The target was the Thoeris protein ThsB, a TIR-like domain-containing protein from Alphaproteobacteria.

Target sequence: MTYDVFISHAWSYSERYEGVIRLLDTASQNLPWFSYRDYSVPRNEPIVAPNEAVRVSVLKGKLKEQIRQASCVIVPAGMYVTERFWIQAEIDIALNAFAYPKPIIGIRRRSQQRTPVELEQQANTMVNWNSSSLALAINEVCR

Starting minibinder: NDDEDLENMSTAQLRERARYHYRRALTAFRAARAVVRRIRAAGSASEEDRRLKRFLRRQNQYYMRMLGRVFEELEAR

Predicted structure:
Amino acid sequence: MTYDVFISHAWSYSERYEGVIRLLDTASQNLPWFSYRDYSVPRNEPIVAPNEAVRVSVLKGKLKEQIRQASCVIVPAGMYVTERFWIQAEIDIALNAFAYPKPIIGIRRRSQQRTPVELEQQANTMVNWNSSSLALAINEVCR
Amino acid sequence: NDDEDLENMSTAQLRERARYHYRRALTAFRAARAVVRRIRAAGSASEEDRRLKRFLRRQNQYYMRMLGRVFEELEAR
């Protein structure tokens, strides 16, 4: 089954973003029932024309179009701490911009890592950094 | 630190700061993506490629974070 996912990335090639991709690839290799499509890095970058004012509404609109294509949103907990403005904008879009909220999966690097309370309250589930745990969570929230 | 006194900037100054941060973030994003694509095509990463990727990712994240702070100030007005 192919799952359409959006990984919160704040338009950055973060180490956490690439780490989540590696987990998804590992899950696809090991679980015959699991495959995915990533909508997080679009072919067309969200480019504002040089003569156009850079406005938050324009950039959030471009995020909305990426998230529209996904069935769930994966949020690395560490990015929520360091990239709070953009990650929260992505969460707000997932929860409020569509006819039905898109499910949110929070993922932490280690089982002992503290999860930001605000992320835990907004996420449908929190998982540890494990490929099968992530794939099972995706299956559960996207059924 | 260019963003210490955002509260004291005019709306016009904040918008110019946002353009600067966005352009720097986008430049770093594109460069990081090019390095990632090069590593993927080669099947491995040299030490130089790993250092460059790390640097460009940090630049990209820094400028997106600064852009976010400018937008927080603008939205508060």

All structures and binding outcomes here were computational predictions, and none was measured.

## Trial 1

The binder received Arg15Lys, Leu26Ala and Phe71Leu. Arg15 had sat near the target's like-charged Arg55, Leu26 had grazed target Glu45, and Phe71 had nestled among target Val54, Arg55, Val56, Leu59, Phe85 and Trp86. The variant ranked far lower than the start and could not be placed reliably. Leucine may have been too small for that largely hydrophobic patch.

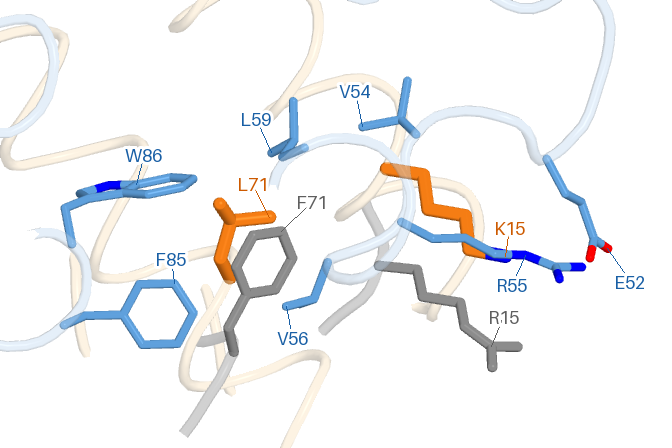
Phe71Leu and Arg15Lys near target Arg55, Phe85 and Trp86, with old side chains gray, new ones orange and target residues blue. These views use one predicted model apiece and draw its polar contacts as dashes; the discussion ignores those that don't recur across predictions.

## Trial 2

Next came Asn60Gln, Met66Ala and Phe71Tyr. Besides Phe71's patch, these involved Asn60's hydrogen bond to the target's Tyr13 backbone; Met66 had no lasting contact. The ranking was essentially unchanged, so the start was kept. Gln60 bonded to the backbone of target Trp11, while Tyr71 retained most of the patch and bonded to the backbone of target Ala53. An aromatic ring apparently sufficed there.

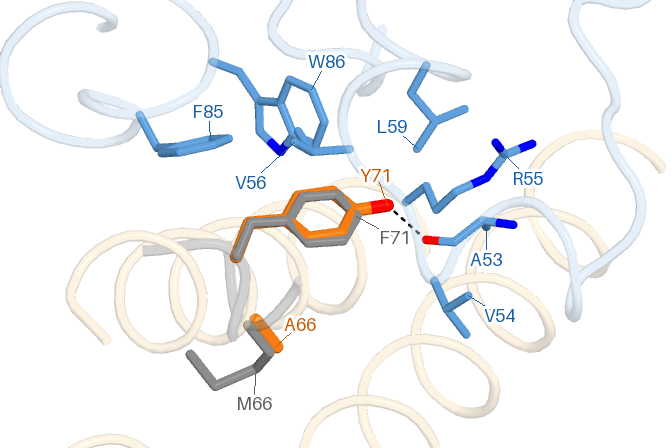
Phe71Tyr and Met66Ala, with target Ala53, Phe85 and Trp86.

## Trial 3

Tyr22Glu, Arg30Glu and Arg57Asn replaced a ring lying against target Val48 and Val54, and arginines paired with target Glu45 and Glu18, respectively. This design ranked far lower, and its binding position was uncertain. Removing positive charge and adding negative charge probably suited this acidic surface poorly.

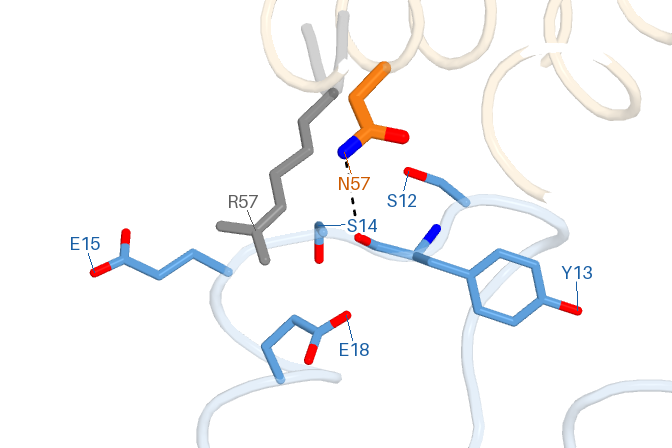
Arg57Asn with target Tyr13, Glu15 and Glu18.

## Trial 4

The replacements were Arg19Asn, Leu26Ala and Phe29Arg. Arg19 had touched target Val54, Leu26 had brushed Glu45, and Phe29 had rested against Tyr13 and Glu45. Ranking higher, this variant became the best design so far, and all three replacements were carried forward.

Asn19 hydrogen-bonded to the target's Val54 backbone, and Ala26 made no lasting contact. Arg29 kept both of the ring's partners and formed a salt bridge with Glu45, while binder Arg30 lost its own. Arginine's ability to pack and pair charges at once may have helped, though its effect was not isolated.

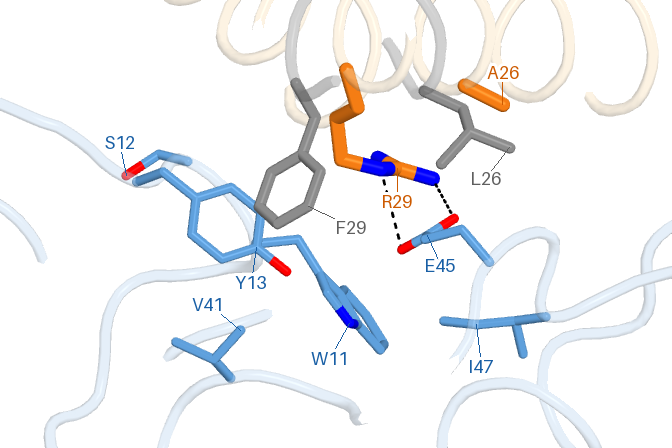
Phe29Arg and Leu26Ala near target Tyr13 and Glu45.

## Trial 5

Tyr22Phe, Arg29Lys and Glu75Tyr were tried together. Tyr22 had lain against target Val48, Val54 and Leu59, Arg29 had paired with Glu45, and Glu75 with Lys60. The result ranked far below the best design so far. Phe22 and Lys29 kept their predecessors' contacts, while Tyr75 met target Val56 and Phe85 without a salt bridge. Binder Asn60 and Gln61 lost hydrogen bonds, but the contacts did not clearly explain so large a drop.

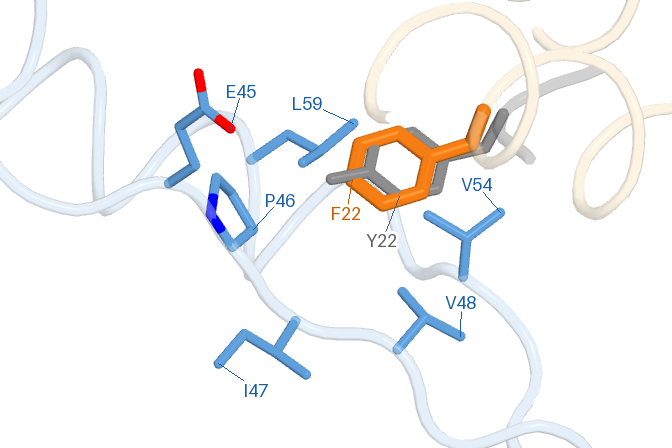
Tyr22Phe beside target Val48, Val54 and Leu59.

## Trial 6

This trial combined Ala18Gln, Arg65Glu and Glu72Lys. Ala18 had skimmed target Val54, Arg65 had bonded to Thr82 and Glu83, and Glu72 had leaned on Phe85. The ranking fell sharply. Gln18 bonded to the target's Val54 backbone and Lys72 stayed on Phe85, but Glu65 lost contact, perhaps repelled by Glu83. Binder Arg29 also lost its salt bridge.

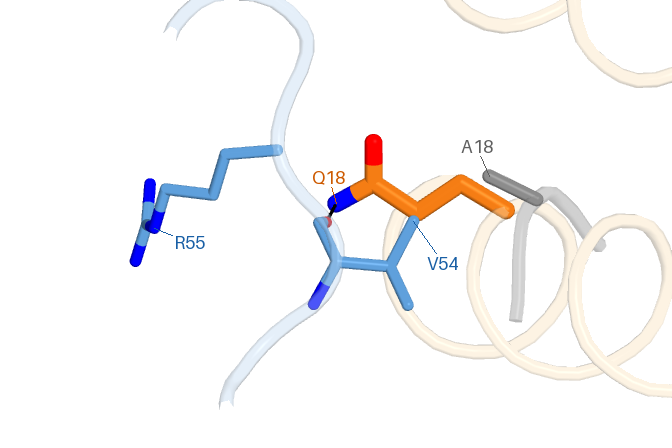
Ala18Gln next to target Val54 and Arg55.

## Trial 7

Arg15Asn, Tyr22His and Leu67Gln altered the charge near target Arg55, the ring against Val48, Val54 and Leu59, and a leucine touching Trp86. The design ranked lower. Asn15 made no persistent contact, His22 kept the same neighbors, and Gln67 hydrogen-bonded to target Trp86. More polar side chains at 22 and 67 may have matched these greasy surfaces less well.

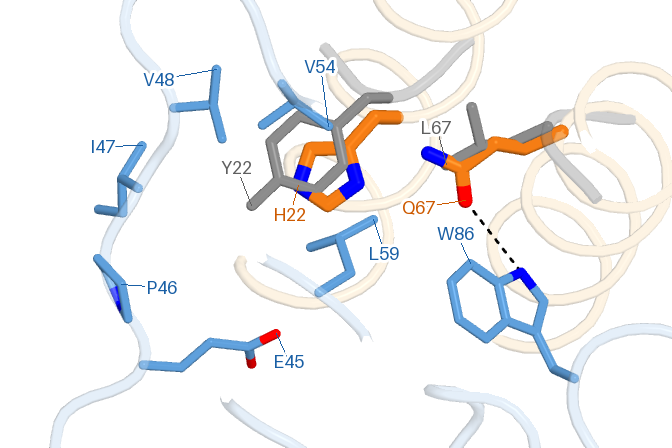
Tyr22His and Leu67Gln with target Val48, Val54, Leu59 and Trp86.

## Trial 8

Ala18Met, Arg29Gln and Arg57Ile changed the alanine beside target Val54 and the arginines paired with Glu45 and Glu18. This combination ranked much lower. Met18 spread over target Val54, Arg55, Val56 and Leu59, Gln29 bonded to the Trp11 backbone, and Ile57 touched only Tyr13. The added packing probably could not offset the lost salt bridges.

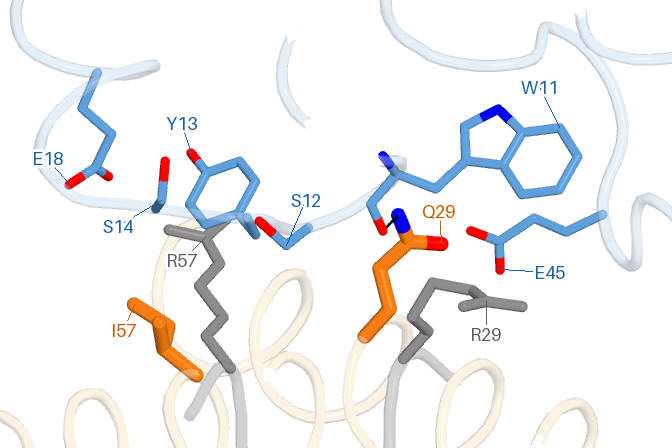
Arg29Gln and Arg57Ile near target Tyr13, Glu18 and Glu45.

## Trial 9

The next set was Ala18His, Met64Leu and Leu67Gln. Ala18 had been at the edge of target Val54, Met64 against Trp11 and Trp86, and Leu67 against Trp86. The variant ranked far lower, with no dependable model of the complex. Branched leucine may have fitted the tryptophans less well than flexible methionine, though either accompanying replacement could have contributed.

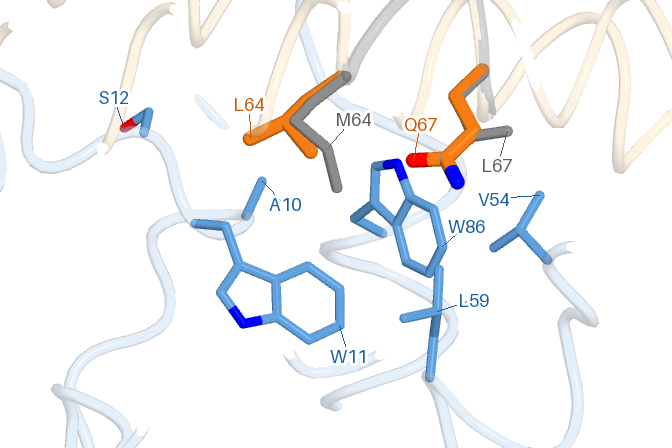
Met64Leu and Leu67Gln, overlaid on the earlier design's pose, with target Trp11 and Trp86.

## Trial 10

Arg54Tyr and Gly68Tyr accompanied Met64Leu. Binder Arg54 had only brushed target Glu15, and Gly68 had grazed Phe85 and Trp86, close to Met64's tryptophan contacts. The ranking dropped steeply, and no convincing binding mode emerged. A bulky ring in place of glycine could have crowded the interface, but Met64Leu was again a suspect.

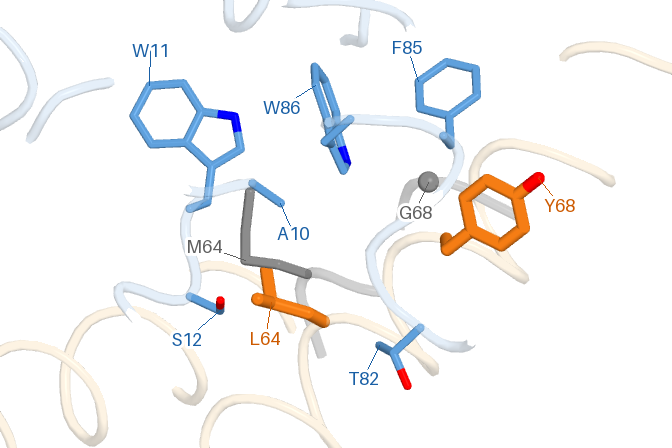
Met64Leu and Gly68Tyr by target Trp11, Phe85 and Trp86.

## Trial 11

Arg54Ile, Arg65Lys and Glu75Asn replaced residues that had grazed target Glu15, paired with Glu83 and paired with Lys60, respectively. This variant ranked well below the best design so far. The binder shifted, none of the new side chains held a contact, and binder Phe71 slipped off target Leu59. Which replacement caused the movement was unclear.

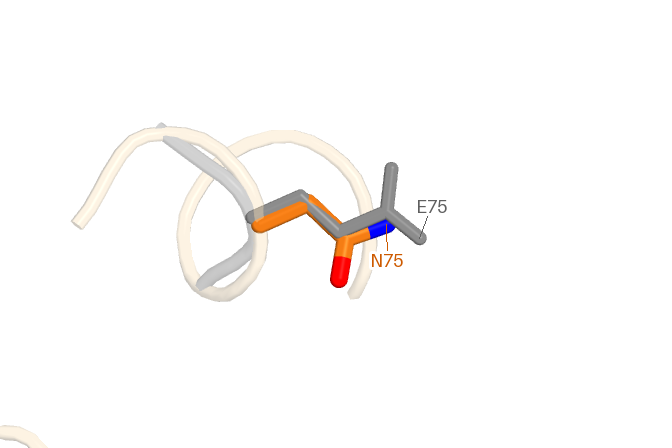
Glu75Asn, with the old binder overlaid on the new pose and no target residue near enough to draw.

## Trial 12

Arg54Ala, Asn60Glu and Leu67Met followed. Arg54 had been near target Glu15, Asn60 had hydrogen-bonded to the Trp11 backbone, and Leu67 had touched Trp86. A lower ranking resulted. Ala54 made no contact, Glu60 rested on target Ser12, and Met67 turned toward Val54 and Leu59. Giving up the backbone bond and the tryptophan contact may have been costly.

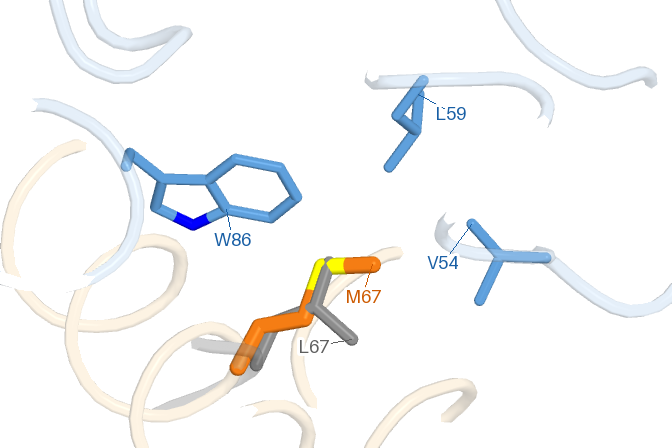
Leu67Met with target Val54, Leu59 and Trp86.

## Trial 13

Arg15His, Arg57Lys and Arg65Ala exchanged the arginines facing target Arg55, Glu18 and Glu83, respectively. The variant ranked about level and was not adopted. His15 had no lasting partner and Ala65 only grazed target Thr82, but Lys57 preserved the Tyr13 contact and Glu18 salt bridge. Positive charge thus seemed sufficient at 57, and Arg65's salt bridge looked dispensable in this combination.

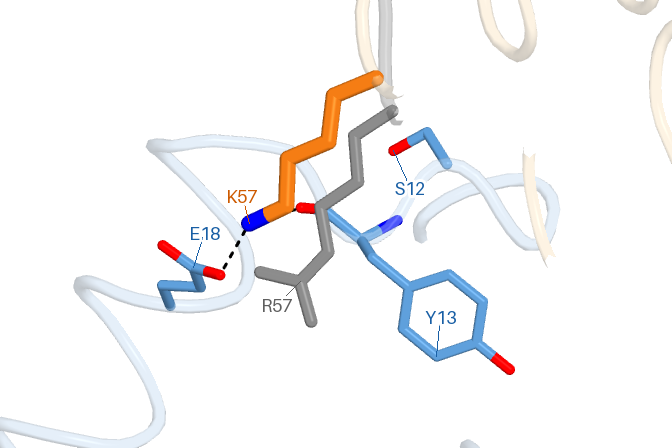
Arg57Lys beside target Tyr13 and Glu18.

## Trial 14

Asn60Ile, Gln61Met and Leu67Ile were introduced where Asn60 had bonded to the target's Trp11 backbone, Gln61 to Glu83, and Leu67 had lain on Trp86. They left the design ranked far lower. Ile60 and Met61 touched target Ser12, and Met61 also Glu83, but without hydrogen bonds, while Ile67 scarcely reached Trp86. Nonpolar side chains likely left the target's polar groups unsatisfied.

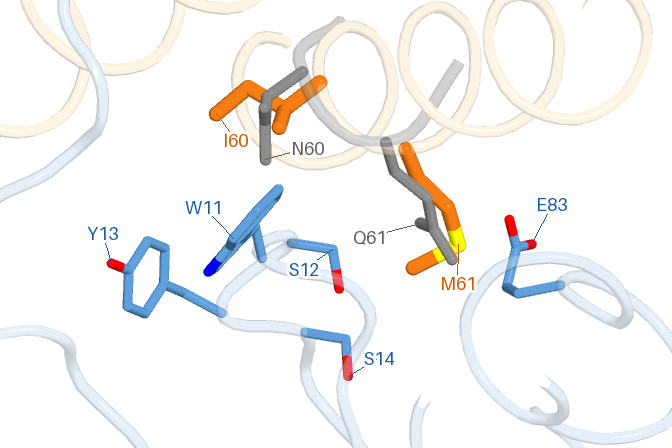
Gln61Met and Asn60Ile near target Trp11, Ser12 and Glu83.

## Trial 15

Here the replacements were Arg54His, Arg57His and Phe71Lys. Arg54 had skirted target Glu15, Arg57 had engaged Tyr13 and Glu18, and Phe71 had filled the patch around Phe85 and Trp86. The design ranked far lower. It adopted a different pose, with all three new residues out of steady contact. A charge in the hydrophobic patch and a lost salt bridge were both plausible causes.

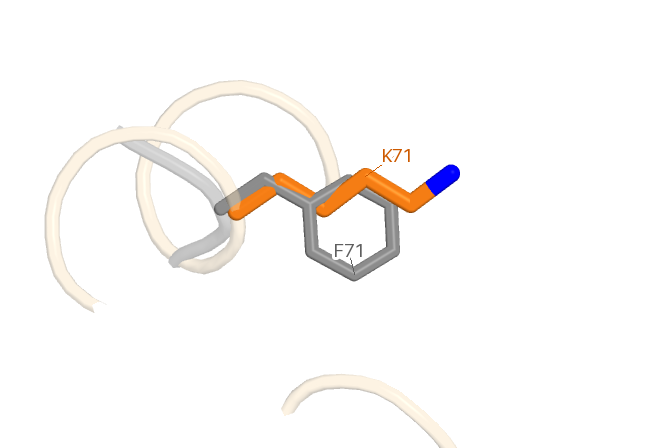
Phe71Lys, with the old binder superimposed on the new pose and no target residue within drawing range.

## Trial 16

This trial brought Arg15Asp, Arg33Met and Glu75Lys. Arg15 had faced target Arg55, Arg33 had touched Glu45, and Glu75 had paired with Lys60 and touched Phe85. The variant ranked higher and became the best design so far.

Asp15 formed a salt bridge with target Arg55, while Met33 and Lys75 made no lasting contacts. Binder Arg23 gained a hydrogen bond to the target's Val48 backbone, and Asn19 lost its bond to Val54. Turning repulsion into attraction at 15 was the likeliest benefit, though it was never tested alone.

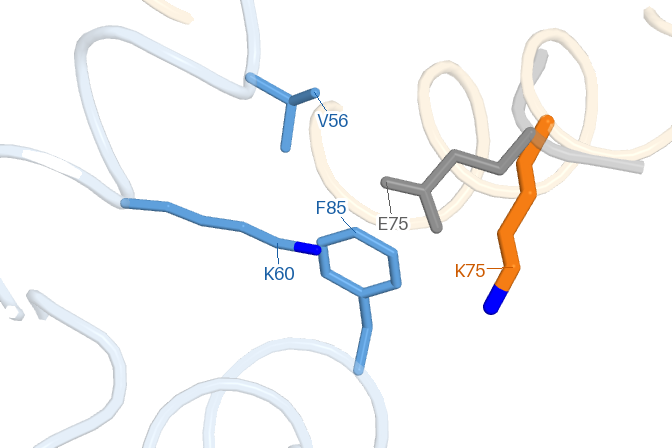
Glu75Lys with target Val56, Lys60 and Phe85.

## The resulting design

The best design overall came from trial 16 and carried Arg15Asp, Arg19Asn, Leu26Ala, Phe29Arg, Arg33Met and Glu75Lys. It ranked far higher than the start, with a confidently predicted interface.

Final sequence: NDDEDLENMSTAQLDERANYHYRRAATARRAAMAVVRRIRAAGSASEEDRRLKRFLRRQNQYYMRMLGRVFEELKAR

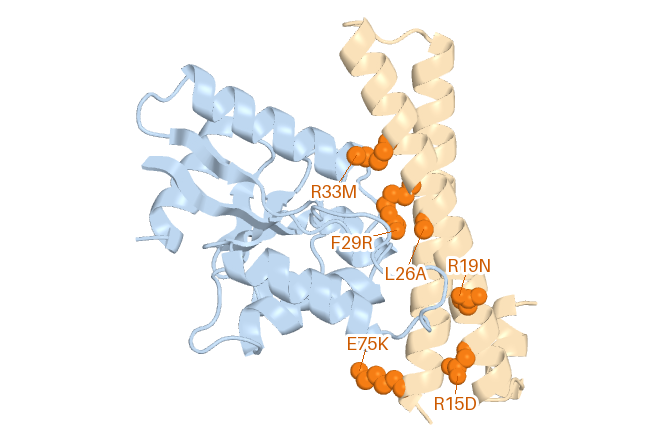
The final complex, with the target pale blue, the binder pale orange and side chains that differ from the start as orange spheres.

## What the target wanted

Because replacements came in groups, each preference is an inference. The predictions favored a hydrophobic core: an aromatic ring at binder position 71 against target Val56, Leu59, Phe85 and Trp86, Met64 against Trp11 and Trp86, Leu67 on Trp86, and Tyr22 against Val48, Val54 and Leu59.

Around it they favored complementary charges, with aspartate at binder position 15 for target Arg55, arginine at 29 for Glu45, and arginine or lysine at 57, alongside Lys53, for Glu18. Amides at binder positions 60 and 61 supplied hydrogen bonds to the target's backbone around Trp11 and to Glu83, while binder Arg23 held the backbone of the loop from Val48 to Glu52.

The predictions argued against enlarging binder Ala18 or Gly68, removing the ring at 71, making 60 and 61 nonpolar, or placing acidic side chains opposite the target's glutamates. Every variant lacking binder Arg54 also ranked lower, although its faint contact offered no explanation.